Interviewer: A tyrosine stands out at this site, in a loop right beside a tryptophan. The target is bacterial 6,7-dimethyl-8-ribityllumazine synthase, and we begin with a 64-residue minibinder.

The target sequence is MKTTVDTSGLPRIERPRAIHILCSKWYPELVRSLTTTCEKVLRANGFTDVITHTLPGSLELPLAARDLLAEDREHAIDAIICFGVIVKGETYHFEMISNECIRGLGDVMHEFRRPVIVEVIPVTDIAHAAVRAADDEYNKGIEAAVAAIEMIAWRRRVTRT

The starting binder is SLESVKELIKVYKKMAKKDIKKVKKAYKDGVISKKEAKKLIKKAKKNFKEAAAKAPEEQKSGGH

The two are predicted to dock like this:
């Protein structure tokens, strides 16, 4: 079921740090719609340092996230947001790829204790991904940005980060 | 399959059309100049062309 999220009344983040967006190179117009929508929400909420990286595929997202956080000795990154589209077509590795991507990103998030928001979209039909990447209020880029902002606010309130 | 590639290209084309429509509205509304509108329309068409060319490989690989 398609859902929307309310972007009004989001918590205000004092001195926002960088947001890194990591995305798969595959299905570039779908992923671009997700990332540009996400970036618009972030910028509207005070995040001016938003950096987008394109990786060879969704399986490479966990290592890229790990490398960014491992090299971030000054704690300059507030969150990582990941986008990708994986279609169950001619390959039977669909579930393994999706599961390893999500598992790997979860490991990185817990290892470095930073929000890592995952909007890697596994679908059996490309039309389902297109619905989630359409330029409207159902675009998953909105939900990803909202989740990142809410997690940053929550963690700053309950930790010293 | 050829049918799944055609469906993906149709999705990309619809996205490009929507982007171009938004650019034209922004120009009509005075938000952007004619020069800016031409540049953005050209970019939307280029993005579609490049994405469509890659579609056969994407449907074969499943995007991984």

How do they meet?

Designer: That tyrosine is the target's Tyr27, and its neighbour is Trp26. The binder's first helix lies against Tyr27 and the target's Glu29, Leu30, Ile126 and Ala130, with charged residues near Arg32 and Asp135. Its second helix reaches the aromatic loop. None of these binders has been made or tested, so all structures and binding effects are predictions. Each round is compared with the best design so far.

Interviewer: Start by evaluating the effect of Y12M on the binder's affinity.

Designer: Predicted affinity falls sharply. The binder's Tyr12, in the first helix, rests against the target's Tyr27 and Glu29, and with methionine no reliable binding arrangement emerges. A flexible chain may be a poor substitute for a broad, rigid ring.

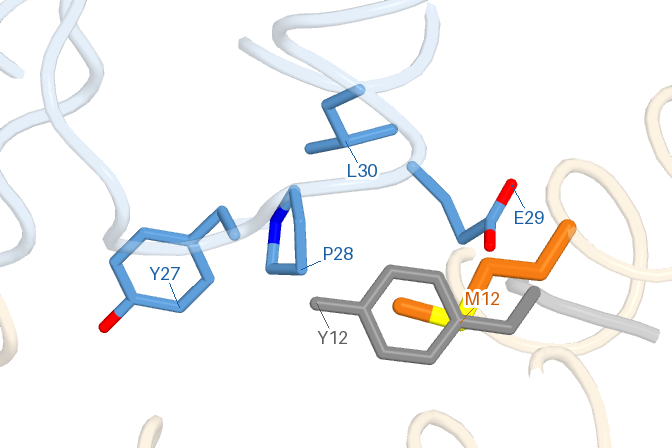
Y12M near the target's Tyr27, Glu29 and Leu30, with the old side chain gray, the new one orange and target residues blue. In every panel, a dashed line is a polar contact in that particular model; the text counts only contacts that most of the models share.

Interviewer: Tell me whether K22R/Q59I leaves binding better or worse.

Designer: Better, by prediction, and both substitutions carry forward. The binder's Arg22 keeps the salt bridge lysine makes with the target's Asp135. In the second helix, Ile59 gives up glutamine's hydrogen bond to the target's Tyr27 and finds no lasting partner. The binder's tail also rearranges its hydrogen bonds, releasing the target's Val87 and engaging Tyr27, Ser24 and Ser58. Neither substitution can take the credit alone.

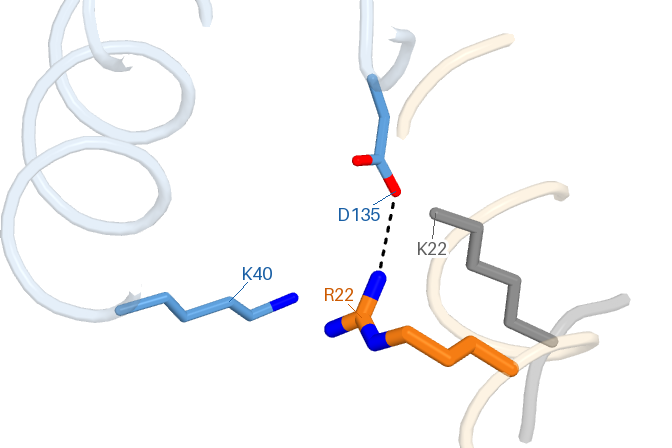
K22R with the target's Lys40 and Asp135.

Interviewer: Does the binder bind better with Y12K?

Designer: No, it is predicted to be far worse. Without the binder's ring against the target's Tyr27 and Glu29, the placement becomes uncertain. Lysine could in principle pair with Glu29, but apparently that cannot replace aromatic packing.

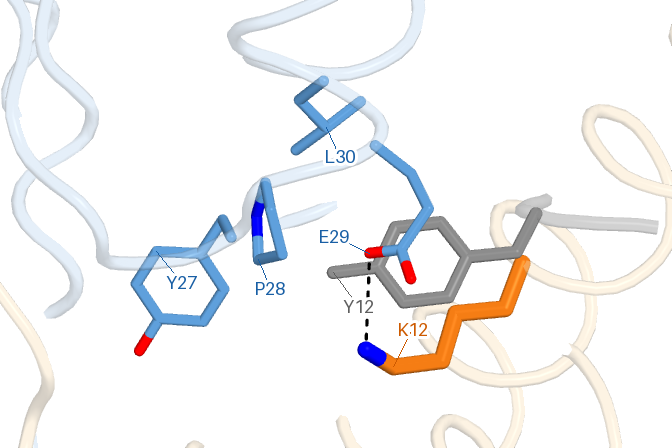
Y12K beside the target's Tyr27, Pro28, Glu29 and Leu30.

Interviewer: What effect does A51V have on affinity?

Designer: Computed affinity drops steeply. The binder's Ala51, in the second helix, sits against the target's Glu29, and the valine variant has no convincing fit. The space may be too tight for a branched side chain, and valine is also less comfortable in a helix.

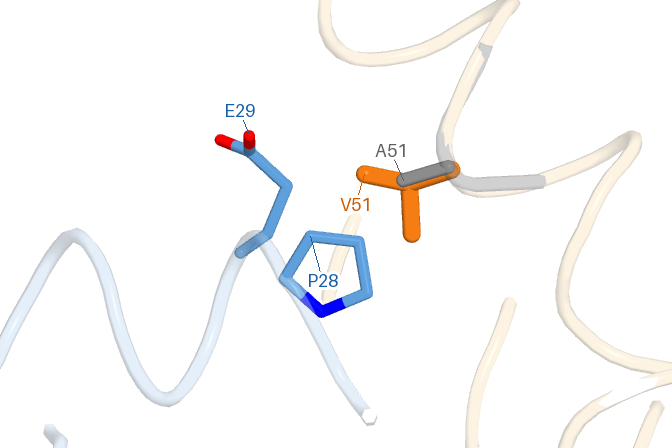
A51V, laid onto the earlier design's pose, with the target's Pro28 and Glu29.

Interviewer: Is R22Y better or worse than the best design so far?

Designer: Neither; predicted binding looks about equal, and we keep Arg22. Tyrosine loses the salt bridge to the target's Asp135 and makes no consistent contact in its place. That suggests this charge pair contributes little, as is common when water can reach both partners.

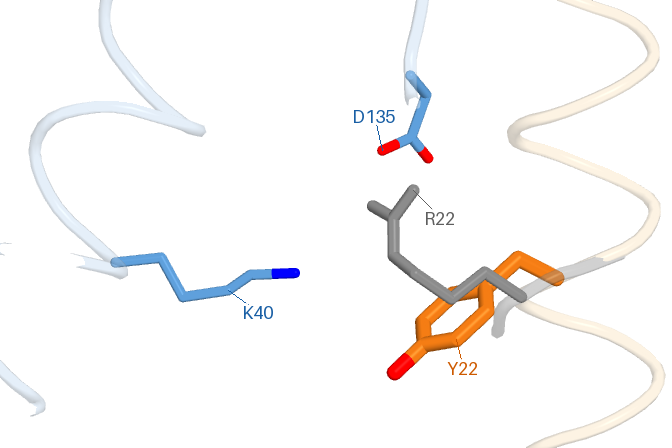
R22Y with the target's Lys40 and Asp135.

Interviewer: Does N47R make it bind better?

Designer: Yes, modelled binding improves, and Arg47 stays. The binder's Asn47, in the second helix, only grazes the target's Glu29 and Arg32. The longer arginine lies against both and forms a salt bridge with Glu29. Those gains seem to outweigh bringing a positive charge close to Arg32.

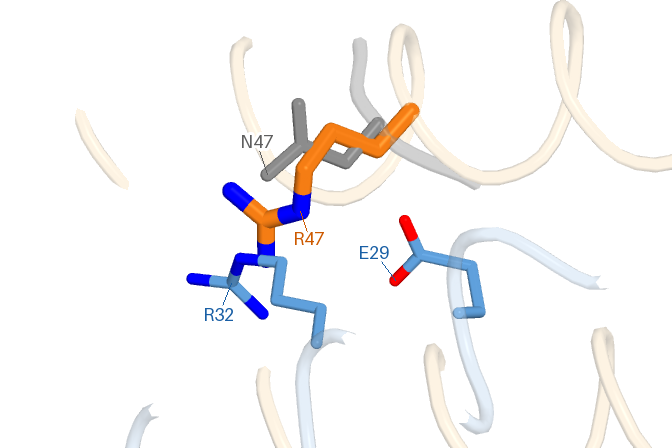
N47R facing the target's Glu29 and Arg32.

Interviewer: Evaluate L8W/Y12M for me.

Designer: Predicted affinity decreases greatly. The binder's Leu8, in the first helix, nestles against the target's Tyr27 and Ile126, while Tyr12 covers Tyr27 and Glu29. With both replaced, the binder cannot be placed with confidence. Y12M already does that by itself, so this round says little about the tryptophan.

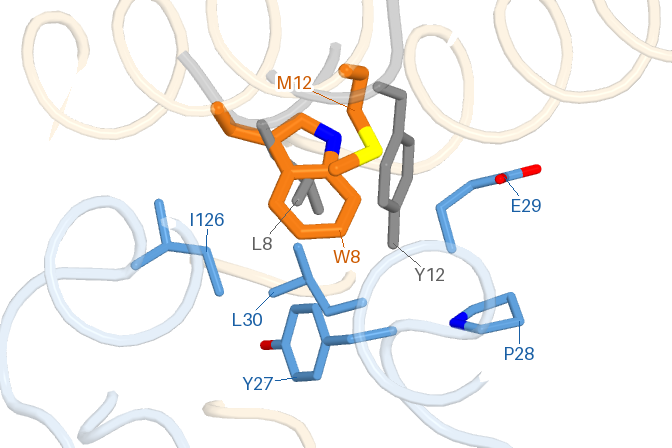
L8W/Y12M with the target's Tyr27, Glu29, Leu30 and Ile126.

Interviewer: Tell me whether R47D leaves binding better or worse.

Designer: Worse, in the prediction, so Arg47 remains. Aspartate gives up the packing against the target's Glu29 and Arg32, and swaps the salt bridge for a negative charge near Glu29. The binder's Asp19 is no longer close to Glu29, but any relief seems insufficient. Both length and positive charge probably help at position 47.

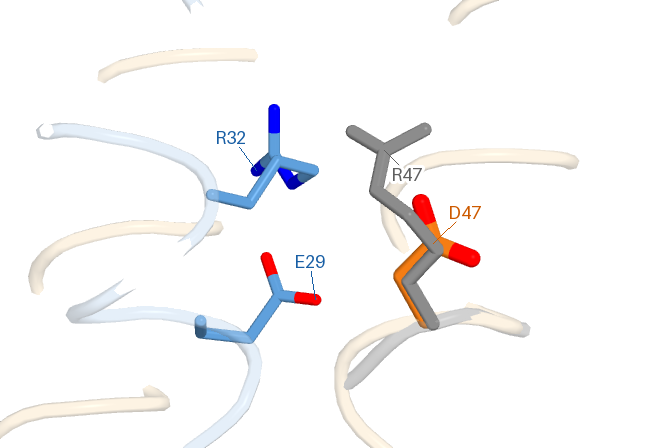
R47D facing the target's Glu29 and Arg32.

Interviewer: Is binding any better with Y12D?

Designer: No, it is expected to be much worse, with no dependable arrangement on the target. Aspartate is too short to cover the target's Tyr27 as the binder's tyrosine does, and could repel Glu29. Since neutral, positive and negative replacements all fare badly, the missing ring is the likeliest common cause.

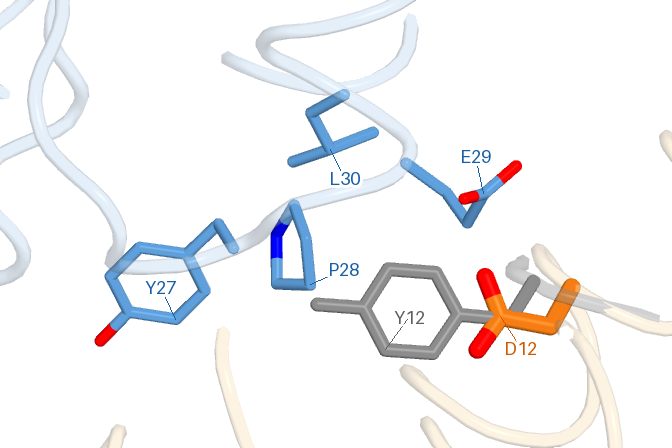
Y12D, laid onto the earlier design's pose, near the target's Tyr27 and Glu29.

Interviewer: How does L8W alone affect affinity?

Designer: Predicted affinity decreases sharply. Even with the binder's Tyr12 intact, the model finds no trustworthy placement. Leucine fits against the target's Tyr27 and Ile126, and tryptophan's much larger ring system probably overfills that space, however hydrophobic it is.

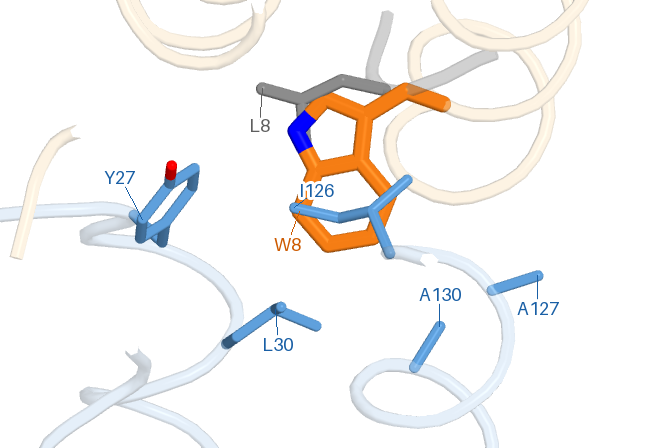
L8W among the target's Tyr27, Leu30, Ile126, Ala127 and Ala130.

Interviewer: Does A51W leave the binder better or worse off?

Designer: Far worse, as computed. The binder's Ala51 only brushes the target's Pro28 and Glu29 in this design, yet tryptophan leaves the complex without a settled arrangement. Taken with valine, this suggests that a light contact need not mean spare room.

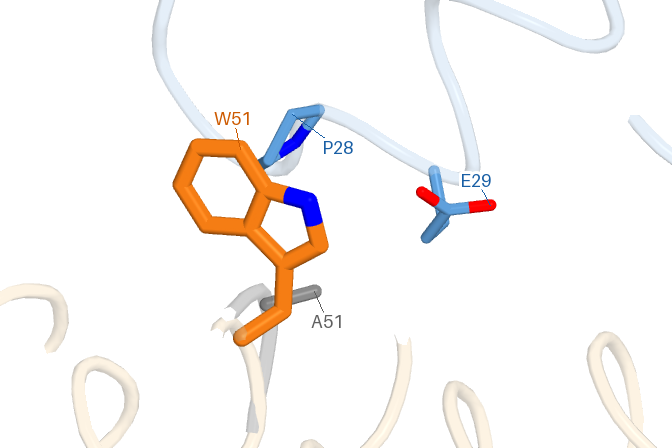
A51W beside the target's Pro28 and Glu29.

Interviewer: Does it bind better with E57N?

Designer: No, predicted binding is about the same, and Glu57 is retained. This residue in the binder's second helix just skims the target's Trp26, as does asparagine. Shortening it and removing its charge appears to matter little at such a marginal contact.

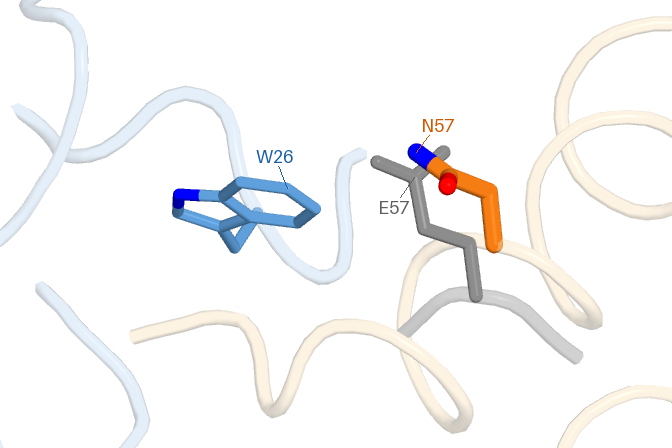
E57N next to the target's Trp26.

Interviewer: Evaluate the effect of E7I.

Designer: Predicted affinity increases greatly, and this becomes the best design so far. The binder's Glu7, in the first helix, lies against the target's Ile126, whereas isoleucine touches both Ile126 and Ala127. The binder's Leu8 and Tyr12 also gain contact with the target's Leu30, and its Met15 reaches Ala133. Replacing a charge with a hydrocarbon on this nonpolar patch seems to seat the whole helix more snugly.

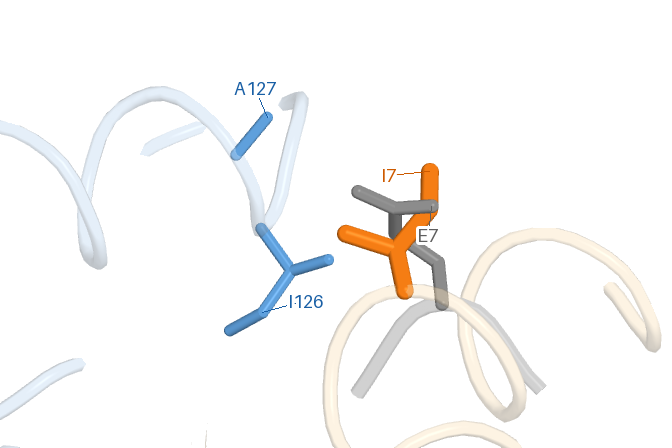
E7I against the target's Ile126 and Ala127.

Interviewer: Tell me whether E58V binds better or worse.

Designer: Much worse, by prediction. The binder's Glu58, in the second helix, packs against the target's Trp26 and Tyr27. Its side chain hydrogen-bonds to Tyr27's backbone, and its own backbone bonds to Tyr27 as well. Valine keeps the packing but loses the hydrogen bonding, and the binder's Tyr12 slips off Tyr27. Those polar links probably hold the aromatic loop in register with the binder.

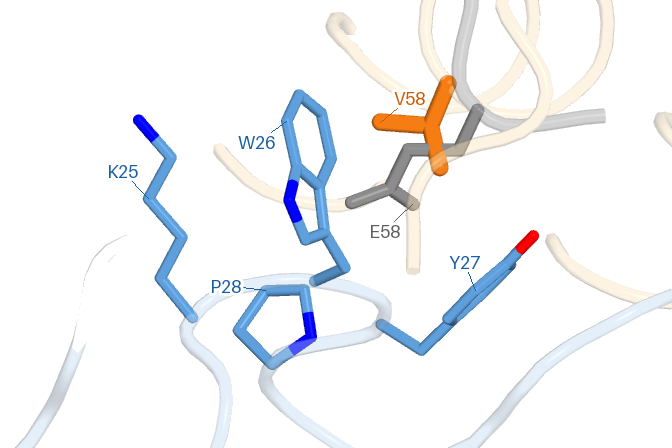
E58V beside the target's Lys25, Trp26, Tyr27 and Pro28.

Interviewer: Does the binder do better with S4R/I59M?

Designer: No, modelled binding is far worse. In the first helix, the binder's Ser4 lightly touches the target's Ile126, while arginine hydrogen-bonds to the backbone of Lys88. Met59 trades isoleucine's faint contact with Ile126 for one with Val87, still grazing Tyr27. The second helix gains contacts with the target's Lys25 and Trp26, but the binder's Leu8 and Tyr12 leave Leu30, and Met15 leaves Ala133. That lost packing may explain the drop, though I cannot assign it to either substitution.

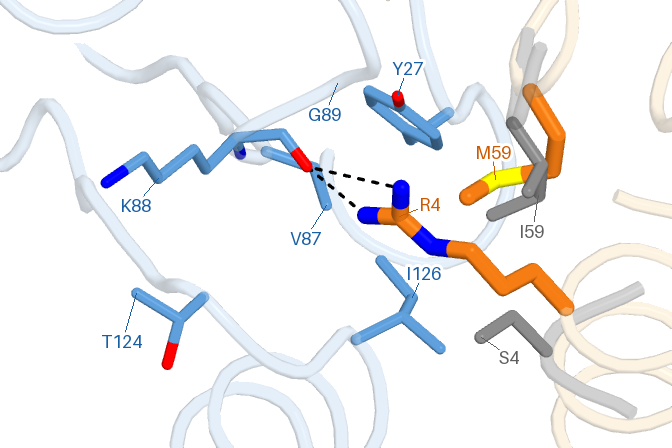
S4R/I59M near the target's Tyr27, Val87, Lys88 and Ile126.

Interviewer: What does R47Q/A51H do to affinity?

Designer: Computed affinity falls a long way. The binder's Gln47 loses arginine's salt bridge and packing, and hardly reaches the target's Glu29. His51 goes beyond alanine's light touch, pressing on Pro28 and Glu29 and hydrogen-bonding to Glu29. Meanwhile the binder's Tyr12, Met15 and Lys18 lose contacts with the target's Leu30, Ala133 and Asp135, respectively. Added bulk may push the first helix away, but the weaker contact at position 47 could also be responsible.

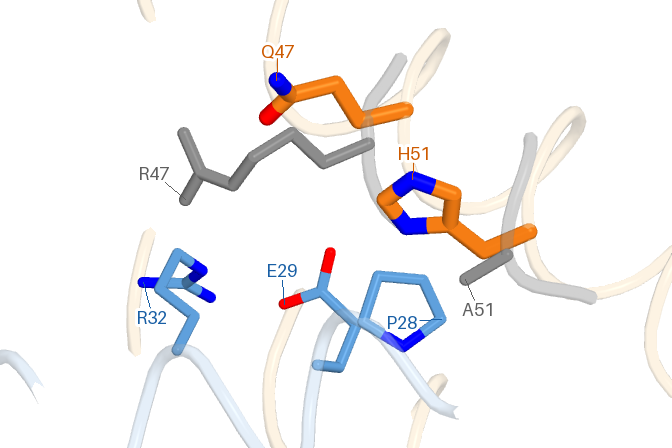
R47Q/A51H with the target's Pro28, Glu29 and Arg32.

Interviewer: Is M15L/E58D better or worse than the best design so far?

Designer: Better, in the prediction, and both substitutions are kept. The binder's Leu15 rests on the target's Ser33, where methionine touches Glu29, Leu30 and Ala133. Asp58, though shorter than glutamate, preserves the packing on Trp26 and Tyr27 and the hydrogen bonding to Tyr27. The binder's Ala51 settles against Glu29, while its Asp19 comes near the like-charged Asp135. These contacts do not clearly explain the gain or show which substitution supplies it.

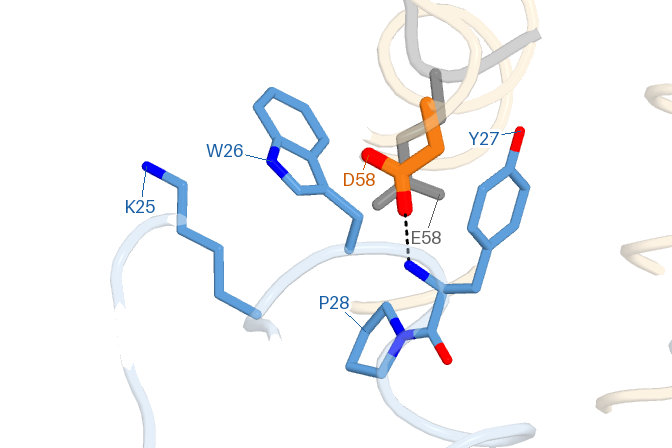
E58D beside the target's Lys25, Trp26, Tyr27 and Pro28.

Interviewer: Which design comes out best overall?

Designer: The one carrying E7I/M15L/K22R/N47R/E58D/Q59I. It is predicted to bind far better than the starting binder, with a confidently modelled interface.

Its sequence is SLESVKILIKVYKKLAKKDIKRVKKAYKDGVISKKEAKKLIKKAKKRFKEAAAKAPEDIKSGGH

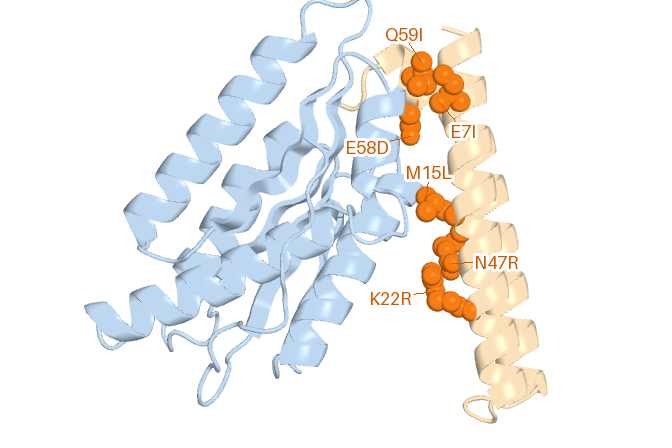
The whole final complex, with the target pale blue, the binder pale orange and side chains that differ from the start as orange spheres.

Interviewer: So what does this target want from a binder?

Designer: The predictions favor a first helix that closely covers the target's Tyr27, Leu30, Ile126 and Ala130. On the binder, that means a nonpolar residue such as isoleucine at 7, leucine's moderate size at 8 and tyrosine's ring at 12, with Val11 alongside.

On the binder's second helix, they favor a long, positive side chain at 47 to pair with the target's Glu29, a small alanine at 51, and glutamate or aspartate at 58 to hydrogen-bond with Tyr27's backbone. Binder positions 22 and 57 look more tolerant, while Leu15 and Ile59 are supported only as parts of paired substitutions.

The changes to avoid, on these predictions, are removing the ring at 12, adding bulk at 8 or 51, putting a negative charge at 47 and making 58 nonpolar. New contacts elsewhere appear to be a poor trade when the first helix loses its close fit.